Reshaping a nanobody against a DUF4926 protein

The starting design was a nanobody set against a DUF4926 domain-containing protein from Xanthomonadaceae, with CDR3 making most of the contact. All structures and binding changes described here were computed predictions, not experimental observations.

Target sequence: MSAIRELDVVRVISLEGMRCGLEERYARAPRIGDIAAVVMLLRAPKHADGYLCECVAEDGATCWLATFPRGSIEAVVATP

Starting nanobody: QVQLVESGGGLVQAGDSLRVSCAGSGFNDVIFLMGWFRQAPGKEREFVASILITGSTDYADSVRGRFTISRDNAESMMYLQMNSLKPEDTAVYYCAAWTPEVDDSGWFIQYDYWGQGTQVTVSS

Structure prediction before any mutation:
């Protein structure tokens, strides 16, 4: 069980629990297999941690911005 | 407590440039996602540009290539450089900040804070 930290690169492995209130603004919704960076760890009392992730296109524009629970993402380059 | 204050609006001619600013105060942490919206008389408010705490940007197609958003995280400032202005850019420009929120279904993003707006008028 490896911790995921801010600035880690992750792969989307599930869309369960994924949320975004800004979907209409971005080019597309997240898909399983997408590579993204963790922009922020989200924590609150009595709630599971969340992971704000950003997928960036080749031209530098954001493809999507979305939140995921830990179980829906995996580290691409794991650092123990 | 939390406030967003826009400044820098004004009257300019078509083809001119103008820079508007947004100052944030009352936040305990650096704001992770900020953006600009605009509303012309009789129209719905529309997205203009956004910028993440990381510096990643996004733009509406109507302004891409002409407008540049930037931010200074240390000062809680956001800027919009508007070049090659057109009469159709005339609007009240609002800055906004997104905050993460959580409910029983998990974390999500929504706009929680809005400024009062600054008027930009572009005459032909």
């Amino acid at each position: 069980m490896s911790a995921i930290r801010e600035l880690d690169v992750v792969r989307v492995i599930s869309l369960e629990g994924m949320r975004c209130g800004l979907e209409e603004r971005y080019a597309r919704a997240p898909r399983i297999g997408d590579i993204a960076a963790v922009v922020m760890l989200l924590r609150a009392p009595k709630h599971a941690d969340g992971y704000l992730c950003e997928c960036v296109a080749e031209d530098g524009a954001t493809c999507w911005l979305a939140t995921f629970p830990r179980g829906s993402i995996e580290a691409v380059v794991a650092t123990p | 407590q939390v406030q967003l204050v826009e400044s820098g609006g004004g009257l300019v001619q078509a083809g001119d440039s103008l820079r508007v600013s947004c100052a944030g105060s009352g936040f305990n942490d650096v704001i992770f996602l900020m953006g600009w919206f605009r509303q012309a008389p009789g129209k719905e408010r529309e997205f203009v540009a956004s910028i993440l705490i990381t510096g990643s940007t996004d733009y509406a197609d109507s302004v891409r290539g002409r407008f540049t958003i930037s931010r200074d995280n240390a000062e809680s400032m956001m800027y919009l450089q508007m070049n090659s202005l057109k009469p159709e850019d005339t609007a009240v420009y609002y800055c906004a900040a997104w905050t993460p929120e959580v409910d029983d279904s998990g974390w999500f993003i929504q706009y929680d804070y809005w400024g009062q707006g600054t008027q930009v008028t572009v005459s032909s």

Residues are numbered sequentially along each chain, not by an antibody scheme. In CDR3, W107 lay against target L42, R43, A44, G50 and T67 and hydrogen-bonded to the target backbone, while D103, G106 and F108 gathered around target R19. Binder F32, L52, W98, I109 and Y111 covered a hydrophobic patch formed by target L22, M40, L52 and L65. Each step altered the baseline, the best design up to that point.

Step 1 combined D58N in CDR2 with W98E in CDR3. D58 had only grazed target R25 and Y26, and W98 had rested on target L22. Predicted affinity was essentially unchanged, and the baseline stayed. N58 hydrogen-bonded to the backbone of target R25, and E98 formed a salt bridge with that arginine. These polar gains may have just offset the lost aromatic packing.

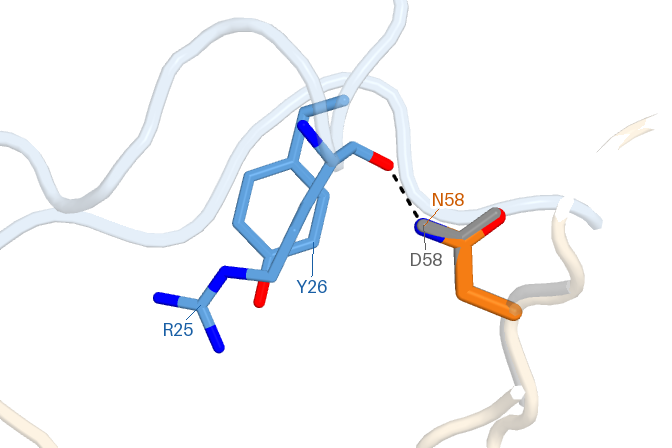
D58N beside target R25 and Y26, with the old side chain gray, the new one orange and target residues blue. Only one of the repeated predictions is pictured each time, with dashes for its possible hydrogen bonds; the discussion ignores those that don't recur across predictions.

Step 2 tried L52K, V102L and G106Q. Binder L52, in CDR2, had packed against target E54 and L65, V102 against target H47, and the G106 backbone had bonded to target R19. The variant scored below the baseline. It had no reliable placement, so any reason is tentative, but lysine may have been a poor neighbor for a leucine.

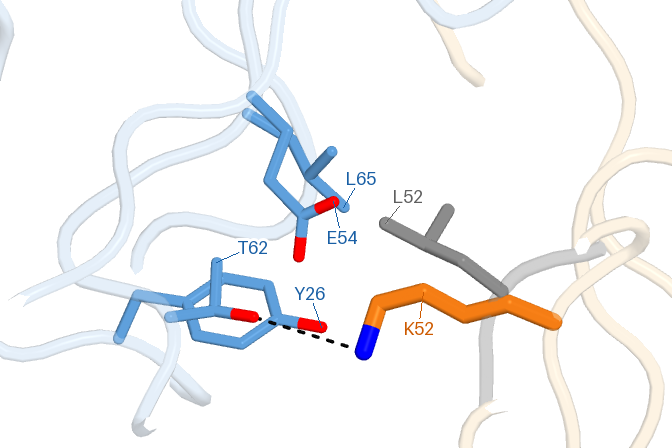
L52K with target Y26, E54, T62 and L65.

S56T and I109P made up step 3. S56, in CDR2, had hydrogen-bonded to target E54, and I109 had touched target L22, L52, L65 and T67. The predicted effect was negative. The binder's position was uncertain, leaving no contacts to explain the loss.

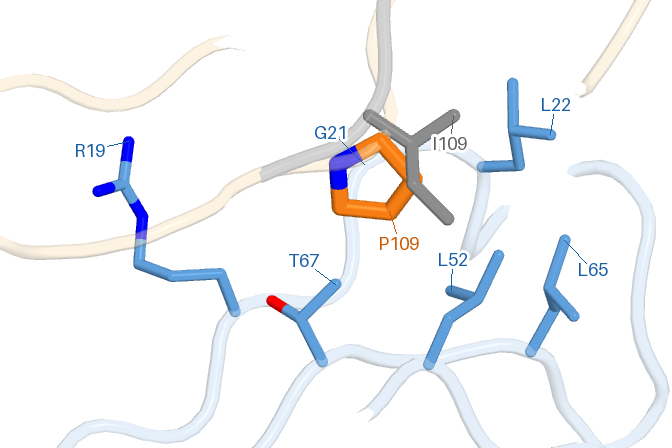
I109P with target R19, G21, L22, L52, L65 and T67.

Step 4 brought D58W, V102G and D103Q. D58 had skimmed target R25 and Y26, V102 had leaned on target H47, and D103 had formed a salt bridge with target R19. Predicted affinity fell sharply, and no dependable complex emerged. Removing the charge that paired with R19 was one plausible cause.

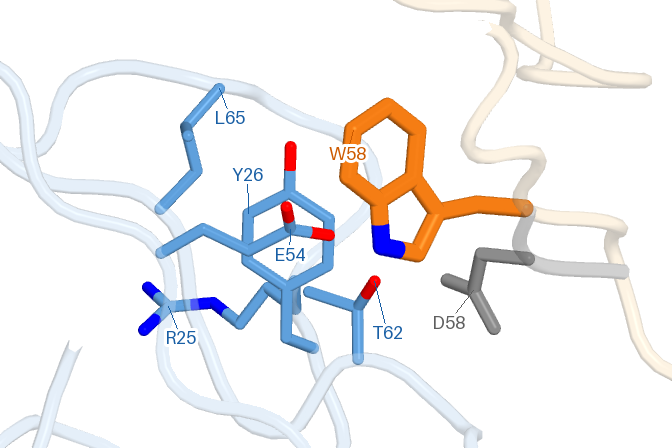
D58W with target R25, Y26, E54, T62 and L65.

Step 5 changed two CDR2 serines, through S50V and S56Y. S50 had scarcely reached target Y26, while S56 had bonded to target E54. This design scored below the baseline. V50 found no lasting partner, Y56 bonded to the backbone of target G60 instead, and binder L52 and I109 both left target L65. The large ring may have shifted the binder off that leucine.

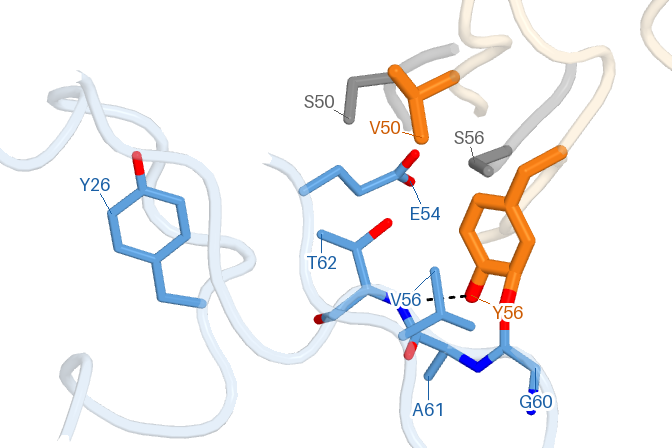
S56Y and S50V with target Y26, E54, V56, G60, A61 and T62.

In step 6 the replacements were F32Y and I109F. F32, in CDR1, had covered target M40 and L52, and I109 had met target L22, L52, L65 and T67. Predicted affinity fell. Y32 kept only M40, F109 kept only the target's L52 and L65, and binder L52 and S56 lost their contacts. The extra bulk probably kept CDR2 from settling.

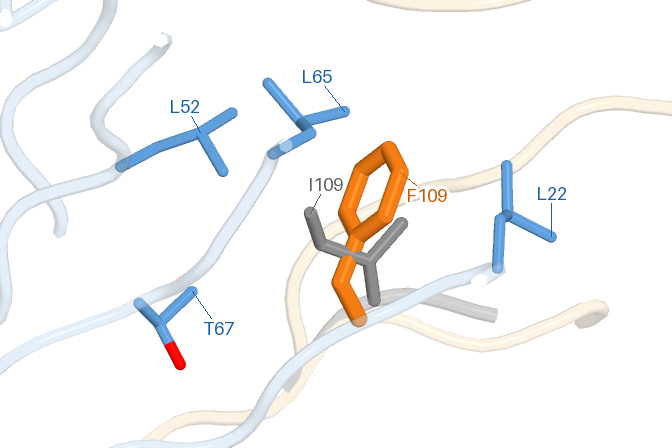
I109F with target L22, L52, L65 and T67.

Step 7 joined F32W, L52F and Y111F. F32 had sat on target M40 and L52, binder L52 on target E54 and L65, and Y111 on target L22. The predicted effect was negative. W32 and F111 kept the same partners, but F52 traded target E54 for V39, and the S56 bond to E54 vanished. Larger rings apparently disturbed the fit near that glutamate.

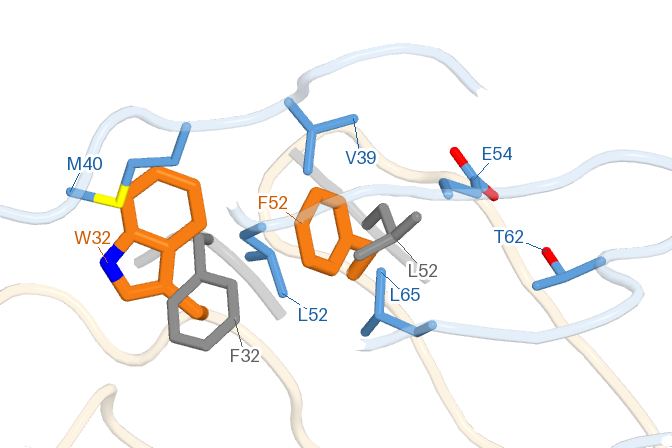
F32W and L52F with target V39, M40, L52, E54, T62 and L65.

Step 8 introduced L52I, I53F and F108D. Binder L52 had packed on target E54 and L65, I53 had brushed target V39, and F108 had lain against target R19. The design scored below the baseline. I52 hardly reached the old partners, and F53 met target M40. D108 formed a salt bridge with R19, but D103 lost its own, so the new pair seemed merely to replace the old. Despite new backbone bonds elsewhere, W107 lost its bond to target A48, and binder R64 came close to the like charge of target R25.

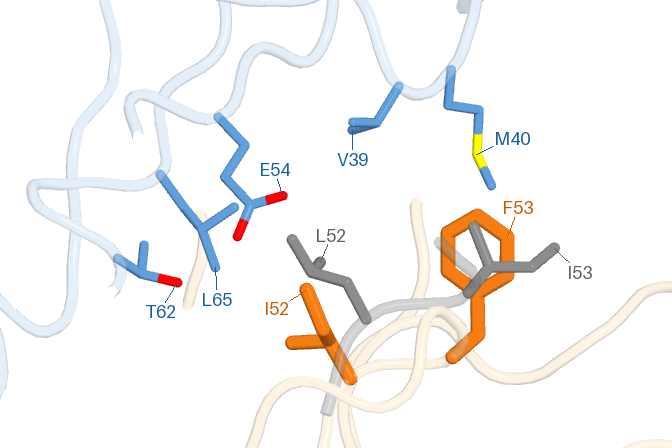
L52I and I53F with target V39, M40, E54, T62 and L65.

Step 9 combined L33M, D58N and Y111L. L33, in CDR1, had only skirted target L22 and L65, D58 had grazed target R25 and Y26, and Y111 had rested on L22. Predicted affinity rose, and all three replacements entered the baseline. M33 packed against both leucines, N58 bonded to the R25 backbone and touched Y26, and L111 had no stable contact. Methionine's longer, flexible chain plausibly filled a gap, though its share of the gain was not isolated.

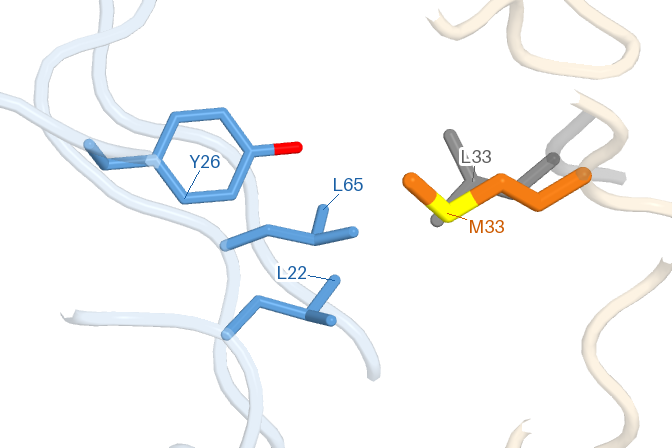
L33M with target L22, Y26 and L65.

Step 10 paired W98E with F108Y, where W98 had contacted target L22 and F108 target R19. The pair scored below the baseline. Y108 stayed on R19. E98 bridged to target R25 but also approached target E23, and M33 lost L22. Repulsion between the glutamates and poorer cover of the leucine may have outweighed the salt bridge.

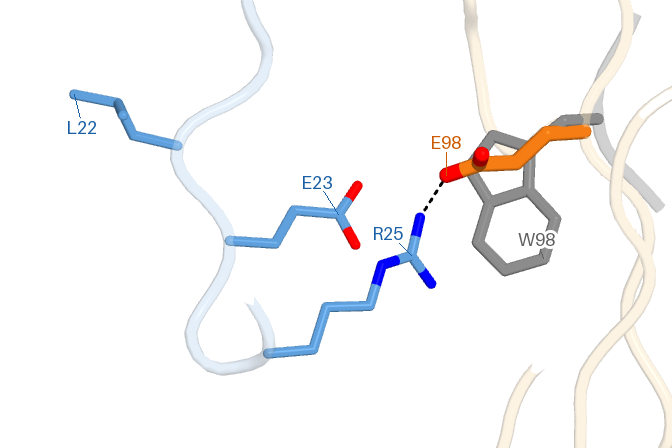
W98E with target L22, E23 and R25.

Step 11 made S56T, V102A and G106A. S56 had bonded to target E54, V102 had touched target H47, and the G106 backbone had bonded to target R19. The predicted effect was negative. T56 kept its bond and added packing, while A102, D103 and W107 all contacted H47. A106 touched R19 without the backbone bond, suggesting that glycine's flexibility had helped that bond form.

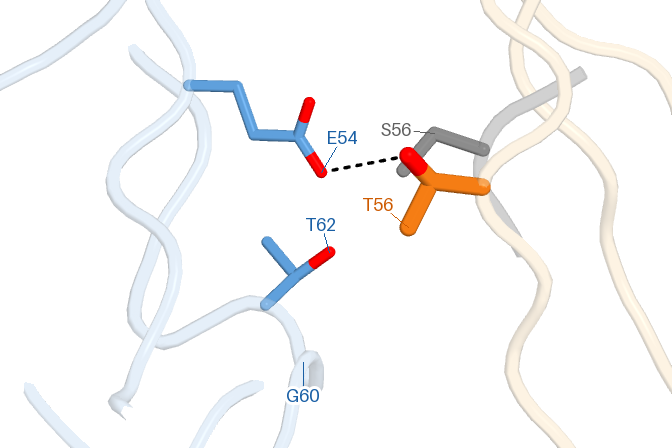
S56T with target E54, G60 and T62.

Step 12 tested S50I, V102M and S105T. S50 and S105 had been only marginally in contact with target Y26 and R19, respectively, and V102 had packed on target H47. Predicted affinity dropped steeply. I50 reached Y26, M102 kept H47, and T105 hydrogen-bonded to R19, but the G106 backbone bond to R19 disappeared. That loss may have mattered, although the contacts did not explain so large a fall.

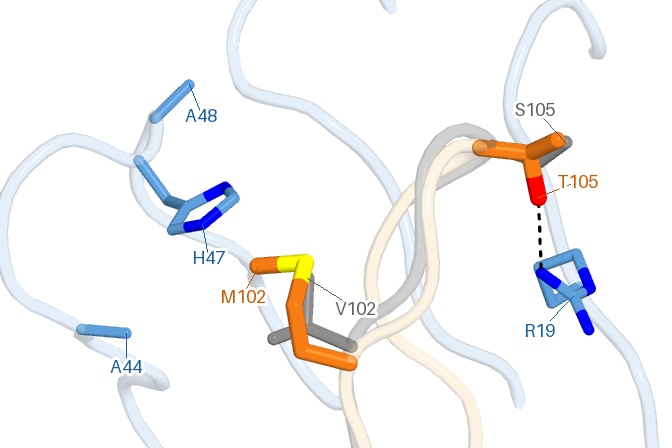
V102M and S105T with target R19, A44, H47 and A48.

Step 13 brought together S56T, F108Y and I109P. S56 had bonded to target E54, F108 had lain on target R19, and I109 by then touched target L52 and T67. The combination scored above the baseline and replaced it. T56 and Y108 kept the same partners, and P109 packed on target C20, L22 and T67, although binder F47 left target R25 and N58 left target Y26. Proline may have stiffened CDR3 in a useful shape. Since S56T and I109P had lost together in step 3, any benefit apparently depended on Y108 or the step 9 replacements.

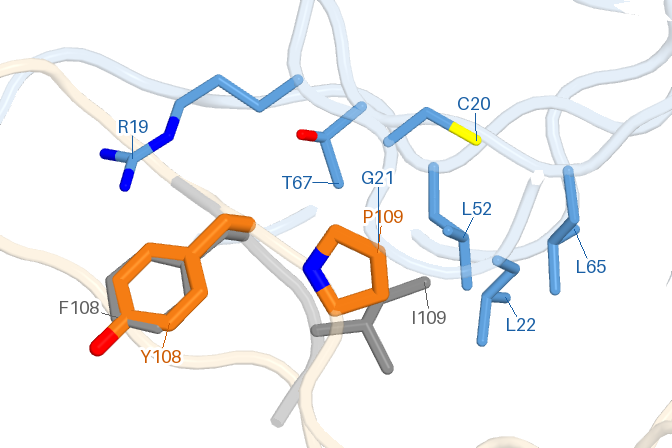
I109P and F108Y with target R19, C20, G21, L22, L52, L65 and T67.

Step 14 consisted of I53S and W107H. I53 had lightly brushed target V39 and M40. W107 had packed against target L42, R43, A44, G50 and T67, with hydrogen bonds to A48 and T67. The predicted effect was strongly negative, and the binder could not be placed with confidence. Histidine was probably too small and polar to fill the tryptophan's site.

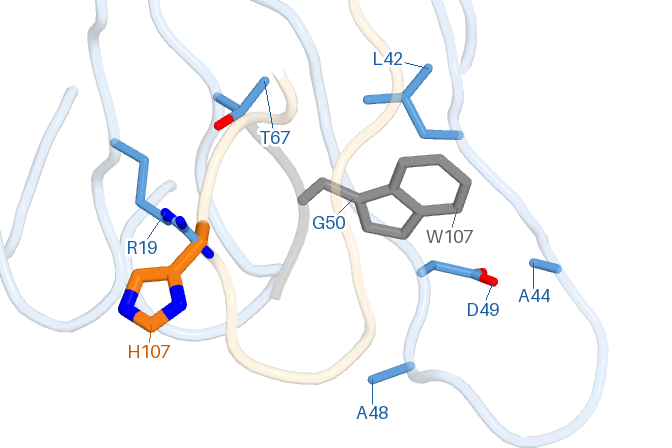
W107H, laid onto the earlier design's pose, with target R19, L42, A44, A48, D49, G50 and T67.

In step 15 came T54I, N58Y and P109L. Binder T54 had touched target V39, N58 was now bonded to target T62, and P109 had met target C20, L22 and T67. Predicted affinity fell. I54 kept V39, and Y58 spread over target L22, T62 and L65 while bonding to target E54. However, L109 reached only target L52, binder L52 left E54, and G106 lost its bond to target R19. The tyrosine's gains may have come at its neighbors' expense.

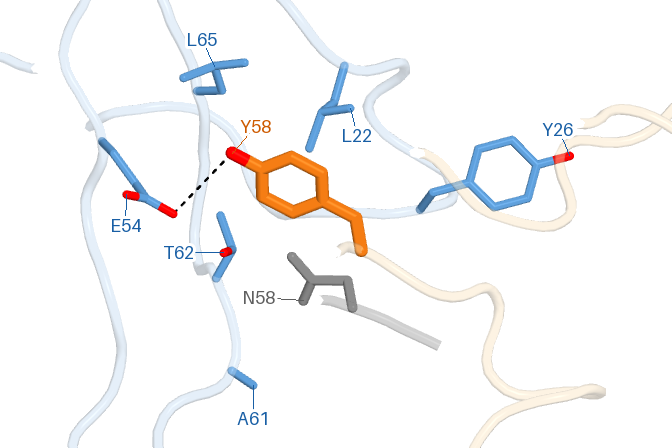
N58Y with target L22, Y26, E54, A61, T62 and L65.

Step 16 altered CDR3 with G106W, Y108D and L111D. G106 and Y108 had both engaged target R19, while L111 had lacked a regular partner. The variant scored far below the baseline, with no trustworthy binding position. Tryptophan may have crowded the space around R19, and aspartate would have been poorly matched to any hydrophobic surface nearby.

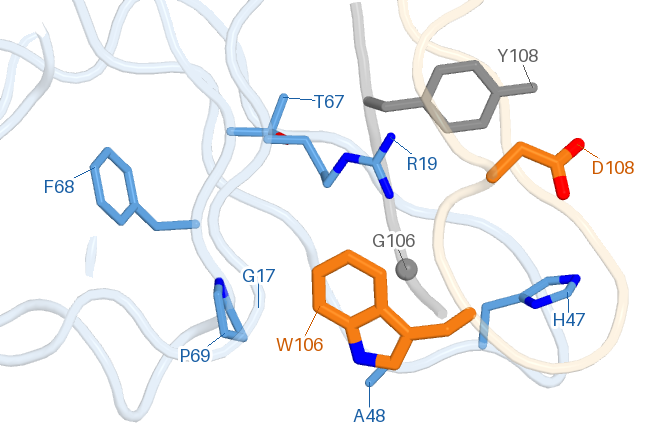
G106W and Y108D with target G17, R19, H47, A48, T67, F68 and P69.

Step 17 applied F32N, S105W and G106S. F32 had covered target M40, L52 and L65, S105 had grazed target R19, and G106 had bonded to it. Predicted affinity fell a long way, and the arrangement of the complex was unclear. A small polar residue probably covered the hydrophobic patch poorly, and the CDR3 changes may have added to the cost.

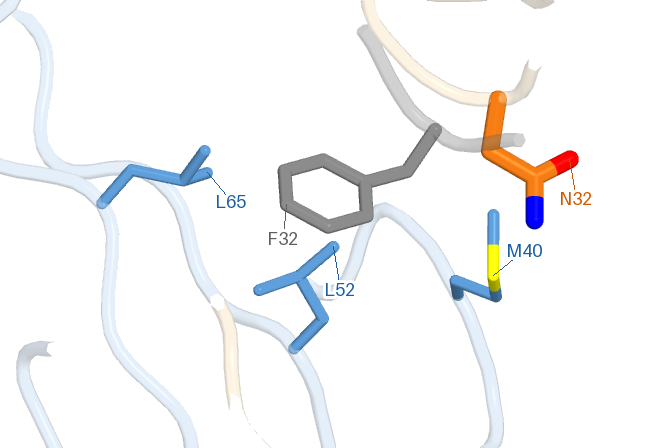
F32N with target M40, L52 and L65.

Step 18 grouped I53F, D103P and S105W. I53 had been at the fringe of target V39 and M40, D103 had paired with target R19, and S105 had just reached that arginine. The predicted effect was heavily negative. No credible placement was found, but proline could not supply the salt bridge and may also have bent the loop.

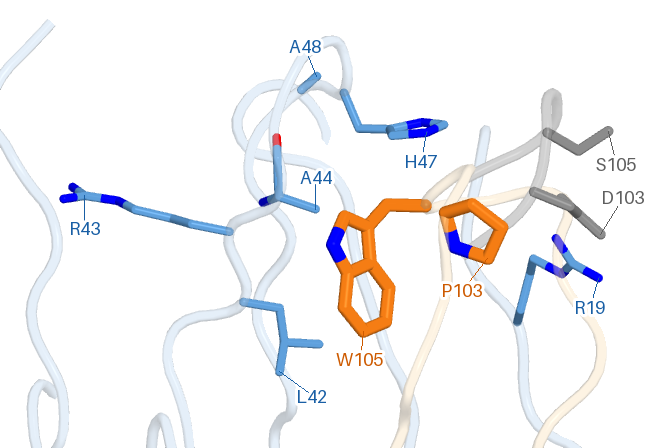
S105W and D103P, laid onto the earlier design's pose, with target R19, L42, R43, A44, H47 and A48.

Step 19 paired V30S with W98E. V30, in CDR1, had made no consistent contact, and W98 had packed on target L22. Predicted affinity rose, and both replacements were kept. S30 only grazed target M40, while E98 bridged to target R25. Framework residues F37 and F47 packed on target L22 and R25, and binder T54 bonded to target E54, though F32 left M40 and M33 left target L65. W98E had now appeared in neutral, losing and winning designs. It may have suited this one because F37 took over covering L22.

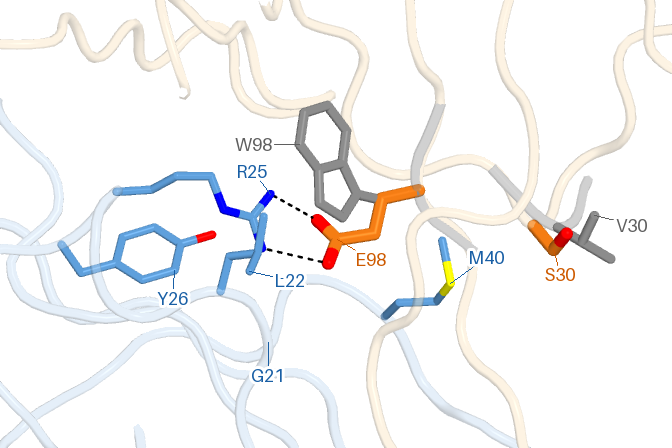
W98E and V30S with target G21, L22, R25, Y26 and M40.

That design was the best overall and scored far above the start, with a confidently predicted interface. It carried V30S, L33M, S56T, D58N, W98E, F108Y, I109P and Y111L.

Final nanobody: QVQLVESGGGLVQAGDSLRVSCAGSGFNDSIFMMGWFRQAPGKEREFVASILITGTTNYADSVRGRFTISRDNAESMMYLQMNSLKPEDTAVYYCAAETPEVDDSGWYPQLDYWGQGTQVTVSS

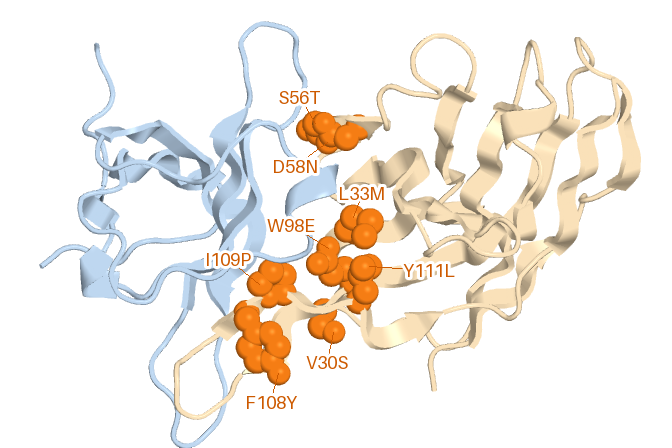
The whole final complex, with the target pale blue, the binder pale orange and the side chains that differ from the start as orange spheres.

The predictions favored a large aromatic at binder 107, against the target surface around L42 and T67. They favored holding target R19 with an aspartate at 103, a glycine at 106 and an aromatic at 108, with valine at 102 beside target H47. The target's leucines were best served by moderately sized hydrophobic residues, namely binder F32, M33 and L52. Small polar side chains at binder 54, 56 and 58 suited target E54 and T62. Proline at 109 and a glutamate at 98 facing target R25 were favored only in the right surroundings.

The predictions went against removing the charge at binder 103, adding a side chain at 106, shrinking 107, enlarging 50 or 105, and placing bulkier rings at 32, 52, 56, 58 or 109. Because replacements always came in groups, these preferences remain inferences. Across the steps, a new contact was seldom favored when it displaced an established one.